User: The target is bacterial Fe2+ transport system protein A: MNLSEGNIHGKYCVISMDLAFQTQRRLQALGMTLDTEIEILHKKHNGTLAINLRGTRFALGKNISEHIEVVPCQKK

The starting binder is a nanobody: QVQLVESGGGSVQAGGSLRLSCAASGVISSIVMMGWFRQAPGKQREFVAAISLSSGRTYYADSVKGRFTITRDNAKNTMYLQMDSLKPEDTAVYYCNAKIKNSDGTYTSYWGQGTQVTVSS

Predicted complex (target, then binder):
């Protein structure tokens, strides 16, 4: 599933990013790498997500979030 | 660069088991994640399972959790997918995937050619 399909308050772990080079680097600088946990805090009707990443909140447009592949974070 | 060779596909009856293998060769030192995706006829490719080589964490799609187990043999650079309690809906071509971390921090994916799994009732 992609991050844009996630539920509010859902916690998701990143398994892939299919994004342009510059966008990947910007997200990586904000702490988004493979294995990273993302929590969805809010979702606008236009698809923009407010997320929590390593304690930092920021917004992702649908054009970015639909290219981040995630799974629900699984407890051991 | 990186070559991935899948094996272990085949036909089984529902409730049966199969073990898929994916051998990685070439410039493999930068692989950070390996996984399995599948595609049934007329459907989009879907995530099945992954293992992080950096953290050791495993990830599963809800549809296979508890039935499939992903493991890796570091010495052989081979990833395995043990598939138990197979169902007809598991019928698909299964693709091995490896993610390489490039020197600039971005990721590149490599894919195998796929191996057919057919589960009959």
């Amino acid at each position: 599933m992609n991050l844009s399909e996630g539920n509010i308050h859902g916690k998701y772990c990143v398994i892939s990013m299919d994004l342009a080079f510059q966008t990947q680097r910007r997200l990586q600088a904000l702490g988004m790498t493979l294995d990273t946990e993302i929590e969805i805090l809010h979702k606008k009707h236009n698809g923009t997500l407010a997320i929590n990443l390593r304690g930092t909140r920021f917004a992702l447009g649908k054009n970015i979030s639909e290219h981040i592949e995630v799974v629900p974070c699984q407890k051991k | 660069q990186v070559q991935l060779v899948e094996s272990g596909g085949g036909s089984v009856q529902a409730g049966g088991s199969l073990r898929l293998s994916c051998a990685a060769s070439g410039v493999i030192s930068s692989i950070v994640m390996m996984g399995w995706f599948r595609q049934a006829p007329g459907k989009q490719r879907e995530f099945v399972a992954a293992i992080s080589l950096s953290s050791g964490r495993t990830y599963y799609a809800d549809s296979v959790k508890g039935r499939f187990t992903i493991t890796r043999d570091n010495a052989k650079n081979t990833m395995y997918l043990q598939m138990d309690s197979l169902k007809p809906e598991d019928t698909a071509v299964y693709y091995c995937n490896a993610k390489i971390k490039n020197s600039d921090g971005t990721y590149t994916s490599y894919w195998g050619q796929g191996t057919q799994v057919t589960v009959s009732s």

Where do they meet?

Expert: The site spans the target's strand residues Cys13, Ile15, Met17, Asp35 and Val71, loop residues Leu34 and Gln74, and a helix bearing Phe21 and Gln24. Numbering is sequential along each chain, not by an antibody scheme. Every structure and binding verdict here is computed, not measured.

User: The first design makes Ser52Pro, Asp104Thr and Tyr107Leu. In CDR2, Ser52 hydrogen-bonds to target Asp35. In CDR3, Asp104 rests against target Phe21, while Tyr107 contacts target Met17 and Leu34 and hydrogen-bonds to Gln24 and the Leu34 backbone. How do these substitutions rate?

Expert: Harmful, by prediction. Pro52 touches Asp35 without bonding, Thr104 only grazes the helix, and Leu107 loses Met17 and the Leu34 bond. Binder Tyr60 also loses its bond to target Gln74. The missing hydrogen bonds probably contribute.

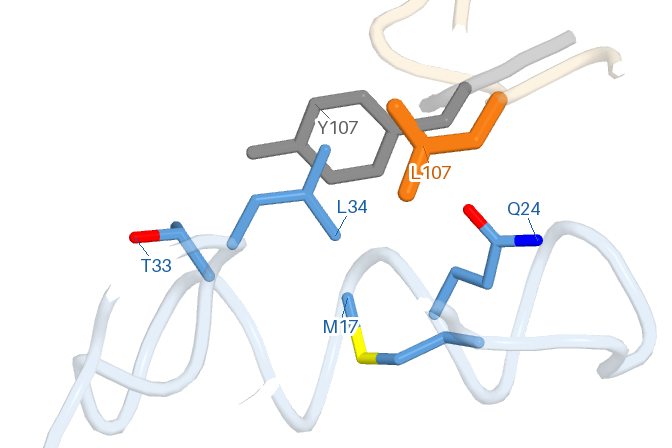
Tyr107Leu beside target Met17, Gln24, Thr33 and Leu34, with the old side chain gray, the new one orange and target residues blue. These views use one predicted model apiece and draw its polar contacts as dashes; the discussion ignores those that don't recur across predictions.

User: Gly105 in CDR3 brushes target Gln28, and Tyr107 reaches Met17 and Leu34. Gly105Lys with Tyr107Val: gain, loss or wash?

Expert: A predicted loss, with no reliable pose to inspect. Valine may be too short to replace tyrosine, though the lysine could also be responsible.

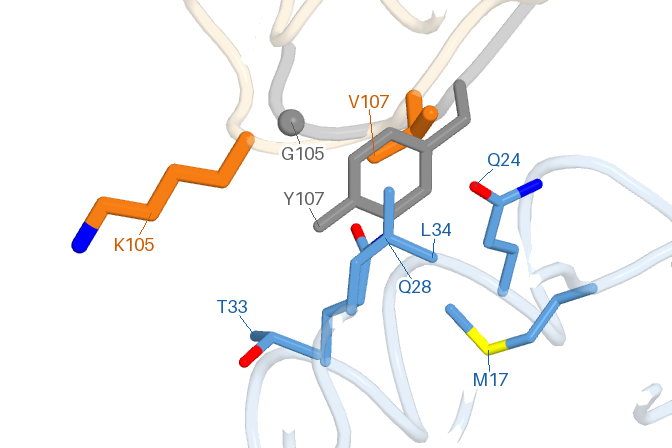
Tyr107Val and Gly105Lys near target Met17, Gln24, Gln28 and Leu34.

User: In CDR3, Lys99 lies against target Ser16 and Leu34, while Lys101 has no steady contact. Do Lys99Val and Lys101Gln affect binding?

Expert: They seem to: predicted binding improves, making this the incumbent, the design to beat. Val99 keeps Leu34, Gln101 stays free, and binder Ser54 gains a hydrogen bond to target Asp35. Valine plausibly suits the greasy leucine better than a charged residue does, but neither substitution is tested alone.

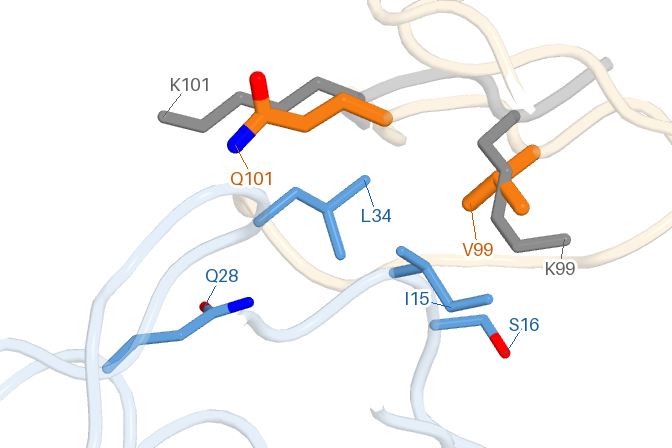
Lys99Val and Lys101Gln with target Ile15, Ser16, Gln28 and Leu34.

User: Gly105 now hydrogen-bonds through its backbone to target Gln28, and Tyr107 holds its contacts. With Gly105Ala and Tyr107His, is binding expected to hold, rise or fall?

Expert: It is expected to fall sharply, and no dependable pose emerges. Histidine lacks tyrosine's reach, and alanine may restrict a turn that glycine allows.

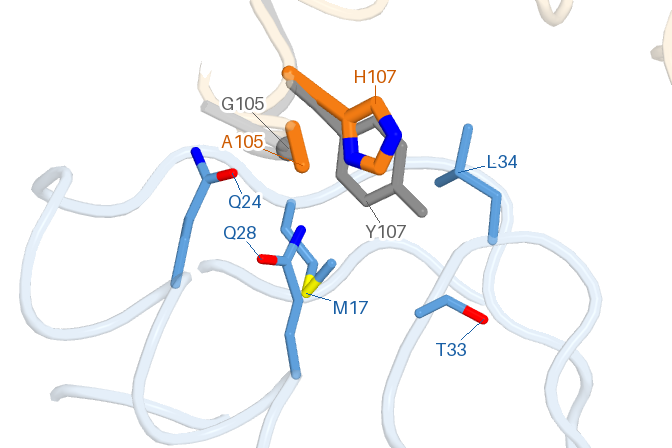
Tyr107His and Gly105Ala near target Met17, Gln24, Gln28 and Leu34.

User: Arg57 in CDR2 hydrogen-bonds to the backbone of target Asp35, and Asp104 meets target Phe21. Can Arg57Thr with Asp104Leu out-bind the incumbent?

Expert: Yes, as modelled, and it takes over. Thr57 only skims Asp35, while Leu104 keeps Phe21. Removing a charge from beside an aromatic ring may outweigh the lost bond, though the credit belongs to the pair.

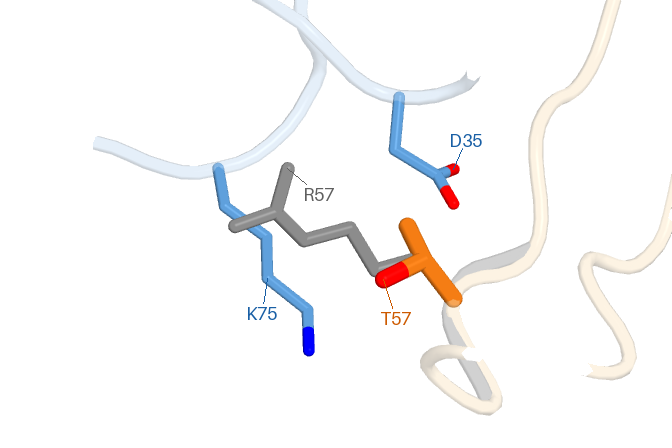
Arg57Thr with target Asp35 and Lys75.

User: Thr57 skims target Asp35. Tyr59, also in CDR2, covers target Cys13, Ile15 and Val71 and hydrogen-bonds to Asp35. Do Thr57Tyr and Tyr59Asn enhance binding?

Expert: No, predicted binding is greatly diminished, and the pose is uncertain. Asparagine is probably too small and polar to cover that hydrophobic patch, and added bulk at 57 may contribute.

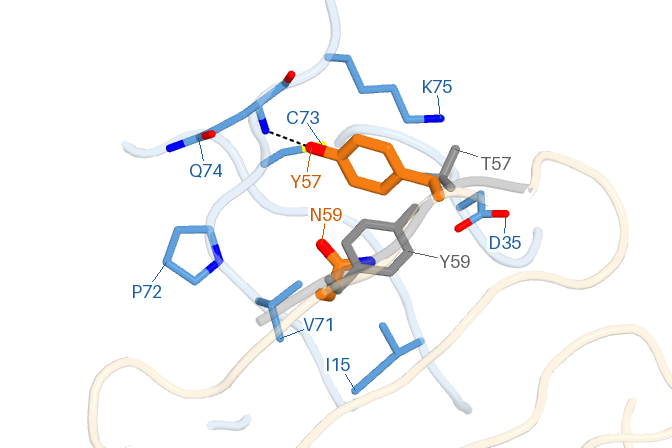
Tyr59Asn and Thr57Tyr near target Ile15, Asp35 and Val71.

User: Val32 in CDR1 and Tyr107 both touch target Leu34, and Leu104 touches Phe21. Rate Val32Asn, Leu104Tyr and Tyr107Thr together.

Expert: Very harmful, the prediction says, with no trustworthy placement. Two hydrophobic neighbours of Leu34 become small polar residues, which may explain it.

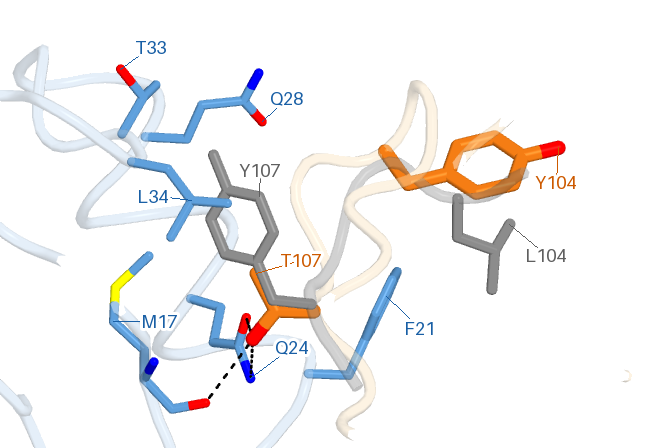
Tyr107Thr and Leu104Tyr near target Met17, Phe21, Gln24 and Leu34.

User: Val32 meets target Leu34. In CDR2, Ser54 bonds to target Asp35 and Thr58 grazes Gln74. Val32Leu, Ser54Thr and Thr58Arg: gain, loss or wash?

Expert: A predicted gain, and the new incumbent. Leu32 stays against Leu34, Thr54 keeps a hydroxyl for Asp35, and Arg58 still only grazes Gln74. These contacts are essentially unchanged and do not explain the improvement.

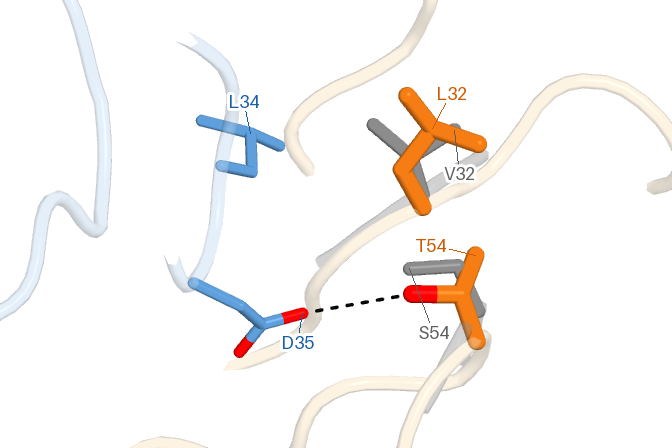
Val32Leu and Ser54Thr with target Leu34 and Asp35.

User: Neither Ile28 in CDR1 nor Ser109 in CDR3 has a steady target contact. Do Ile28Thr and Ser109Arg affect binding?

Expert: They don't appear to in the prediction, so the incumbent stays. Thr28 remains free, while Arg109 reaches target Ser16 and forms salt bridges with Asp18 and Glu69. Exposed salt bridges may barely repay the cost of shedding water.

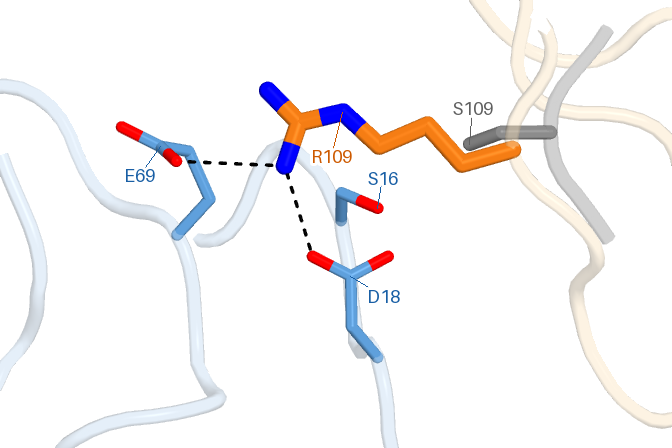
Ser109Arg with target Ser16, Asp18 and Glu69.

User: Take those same two substitutions and add Leu32Ala, where the leucine touches target Leu34. Should binding hold, rise or fall?

Expert: It is expected to hold. Arg109 forms its salt bridges again, Ala32 scarcely reaches Leu34, and binder Tyr107 loses a contact with target Thr33. Since adding the alanine changes little, a large side chain at 32 seems dispensable here.

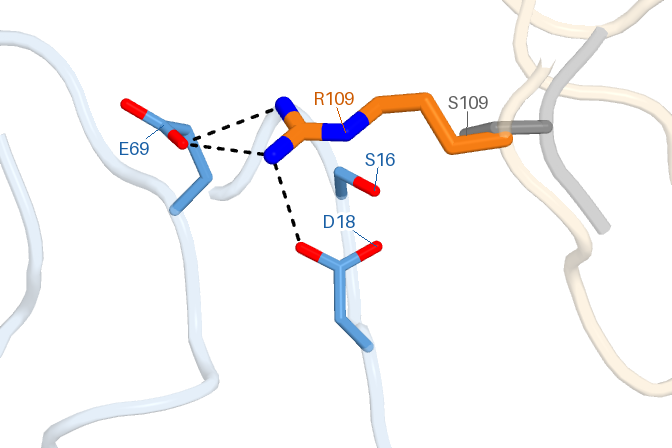
Ser109Arg beside target Ser16, Asp18 and Glu69.

User: Ser29 in CDR1, like Ser109, has no steady contact. Can Ser29Gly with Ser109Arg out-bind the incumbent?

Expert: No, the prediction is a tie. Gly29 stays free, and Arg109 again pairs with target Asp18 and Glu69, apparently to no net benefit.

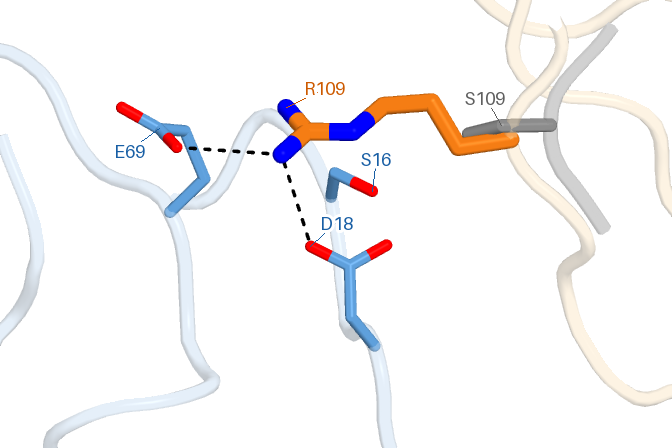
Ser109Arg near target Ser16, Asp18 and Glu69.

User: Leu32 touches target Leu34, and Thr54 bonds to Asp35. Do Leu32Phe and Thr54Asn enhance binding?

Expert: No, modelled binding is diminished. Phe32 makes only glancing contact, and Asn54 loses Asp35. Because alanine at 32 tolerates a similarly faint contact, the lost bond is the likelier cause, though the ring may also fit poorly.

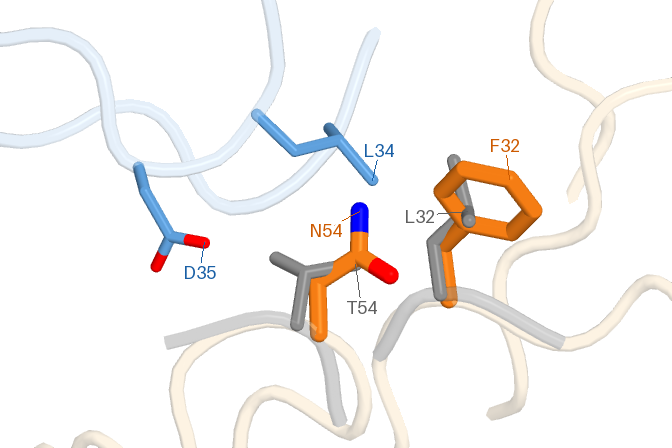
Leu32Phe and Thr54Asn with target Leu34 and Asp35.

User: Leu104 lies against target Phe21, and its CDR3 neighbour Thr106 against Phe21 and Gln24. How do Leu104Gln and Thr106Val rate?

Expert: Most likely neutral, by prediction. Both keep their contacts. Valine has threonine's shape, which suggests the hydroxyl is unnecessary, and 104 apparently accepts an uncharged polar residue.

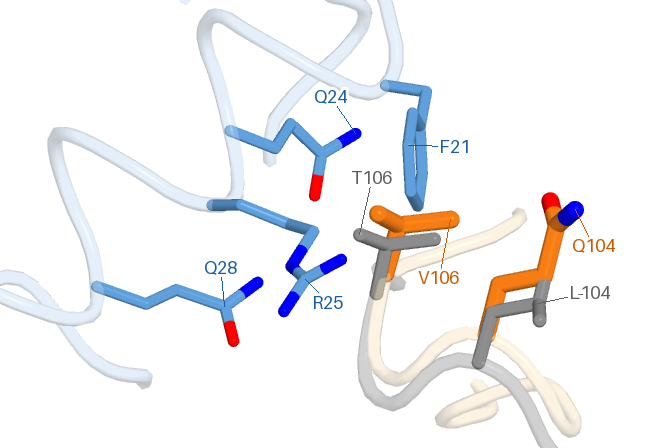
Thr106Val and Leu104Gln with target Phe21, Gln24, Arg25 and Gln28.

User: Leu32 meets target Leu34, and Leu104 meets Phe21. Tyr107 now contacts target Met17, Gln28, Thr33 and Leu34, with its hydrogen bonds intact. Leu32Met, Leu104Ala and Tyr107Lys: gain, loss or wash?

Expert: A large predicted loss, without a credible pose. A flexible, charged lysine probably suits the ring's hydrophobic surroundings poorly, though the other substitutions may contribute.

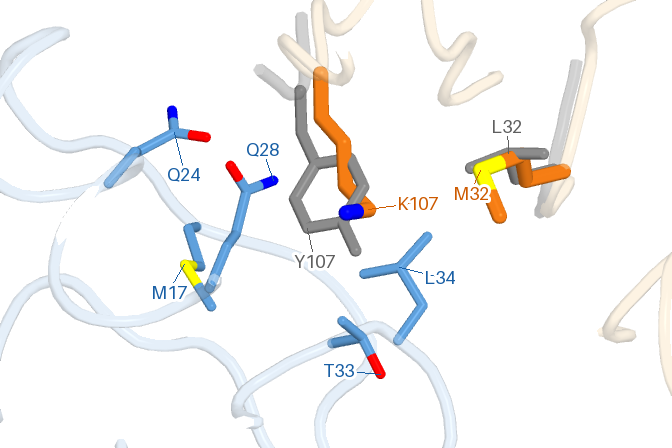
Tyr107Lys and Leu32Met laid onto the earlier design's pose, near target Met17, Gln24, Gln28, Thr33 and Leu34.

User: Leu32 touches target Leu34, and Tyr59 spans Cys13, Ile15 and Val71 while bonding to Asp35. Do Leu32Lys and Tyr59Val affect binding?

Expert: They seem to: predicted binding weakens greatly. Lys32 still touches Leu34, but Val59 retains only Val71, and binder Thr54 also loses Asp35. Hydrophobicity without tyrosine's reach and hydroxyl seems insufficient at 59.

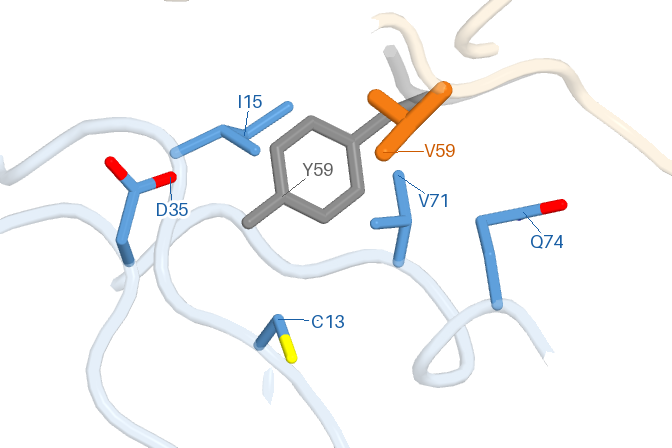
Tyr59Val with target Cys13, Ile15, Asp35, Val71 and Gln74.

User: Ser55 in CDR2 bonds to target Asp35, Leu104 meets Phe21, and Tyr107 bonds to the Leu34 backbone. With Ser55Pro, Leu104Met and Tyr107Phe, should binding hold, rise or fall?

Expert: It is expected to fall steeply. Met104 keeps Phe21, and Phe107 keeps the ring's contacts but, lacking a hydroxyl, loses the Leu34 bond. Pro55 cannot donate to Asp35, and Thr54 lets go too. Packing alone appears insufficient, although the losses at Leu34 and Asp35 cannot be separated.

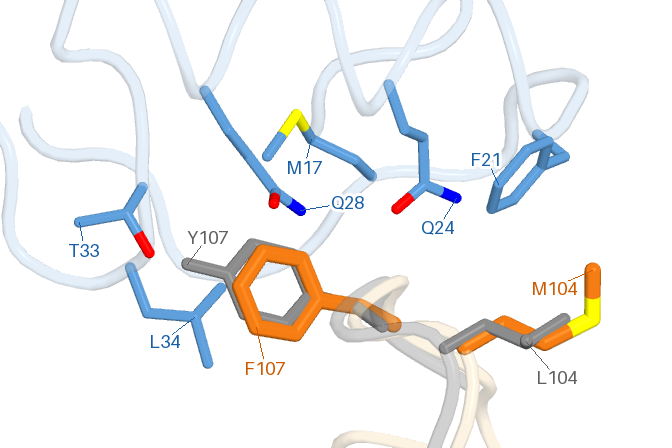
Tyr107Phe and Leu104Met near target Met17, Phe21, Gln24 and Leu34.

User: Tyr59 covers the target's Ile15 patch and bonds to Asp35, while Leu104 meets Phe21. Can Tyr59Pro with Leu104Met out-bind the incumbent?

Expert: No, it falls far short in the prediction. Pro59 touches target Val71 and Gln74 but gives up Cys13, Ile15 and Asp35. Met104 keeps Phe21, so losing the tyrosine is the likelier cause.

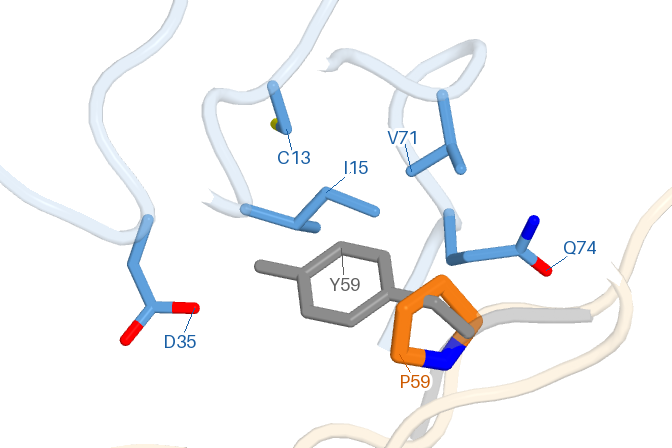
Tyr59Pro with target Cys13, Ile15, Asp35, Val71 and Gln74.

User: Thr106 rests against target Phe21 and Gln24, and Tyr107 bridges Met17, Gln28, Thr33 and Leu34. Do Thr106Asn and Tyr107Ser enhance binding?

Expert: No, computed binding is much diminished. Asn106 bonds to the Phe21 backbone and Ser107 adds a bond to Gln24, but the ring's packing and the Leu34 bond disappear. The new polar contacts apparently cannot replace them.

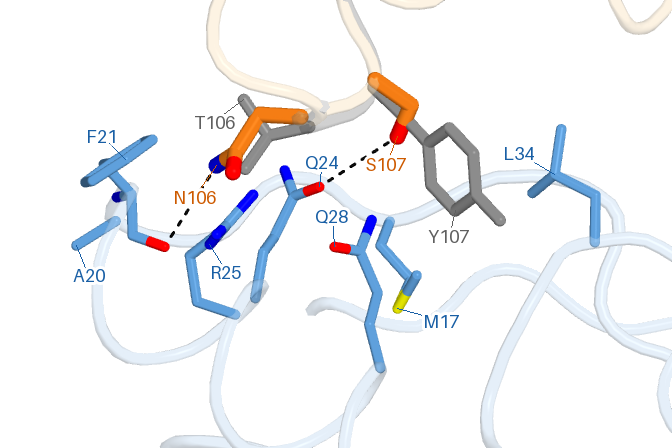
Tyr107Ser and Thr106Asn near target Met17, Phe21, Gln24 and Leu34.

User: Which design comes out best?

Expert: The one carrying Val32Leu, Ser54Thr, Arg57Thr, Thr58Arg, Lys99Val, Lys101Gln and Asp104Leu. It is predicted to bind far better than the start, with moderate confidence in the interface. Its sequence is: QVQLVESGGGSVQAGGSLRLSCAASGVISSILMMGWFRQAPGKQREFVAAISLTSGTRYYADSVKGRFTITRDNAKNTMYLQMDSLKPEDTAVYYCNAVIQNSLGTYTSYWGQGTQVTVSS

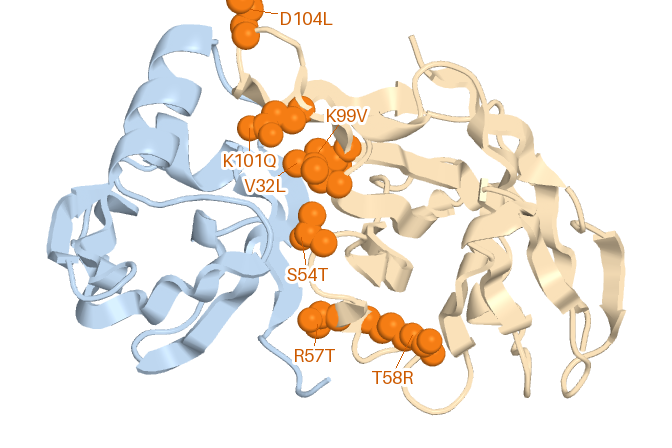
The whole final complex, with the target pale blue, the binder pale orange and side chains that differ from the start as orange spheres.

User: What does this target want from a binder?

Expert: The predictions favor two tyrosines, each combining broad packing with a hydrogen bond. Binder Tyr59 covers target Cys13, Ile15 and Val71 and bonds to Asp35. Binder Tyr107 lies against target Met17 and Leu34 and bonds to the Leu34 backbone. Every design replacing either fares worse, though always alongside other substitutions.

They also favor small hydroxyl side chains at binder 52, 54 and 55 around target Asp35, hydrophobic residues such as binder Met33 and Val99 against target Leu34, and uncharged residues at binder 104 and 106 against target Phe21. Binder Met33 and Phe47, which both contact target Ile15, are never varied, and Gly105 is safest kept.

The predictions argue against shrinking either tyrosine or removing its hydroxyl, and against proline among the Asp35 partners. Extra salt bridges from binder 109 bring no computed advantage.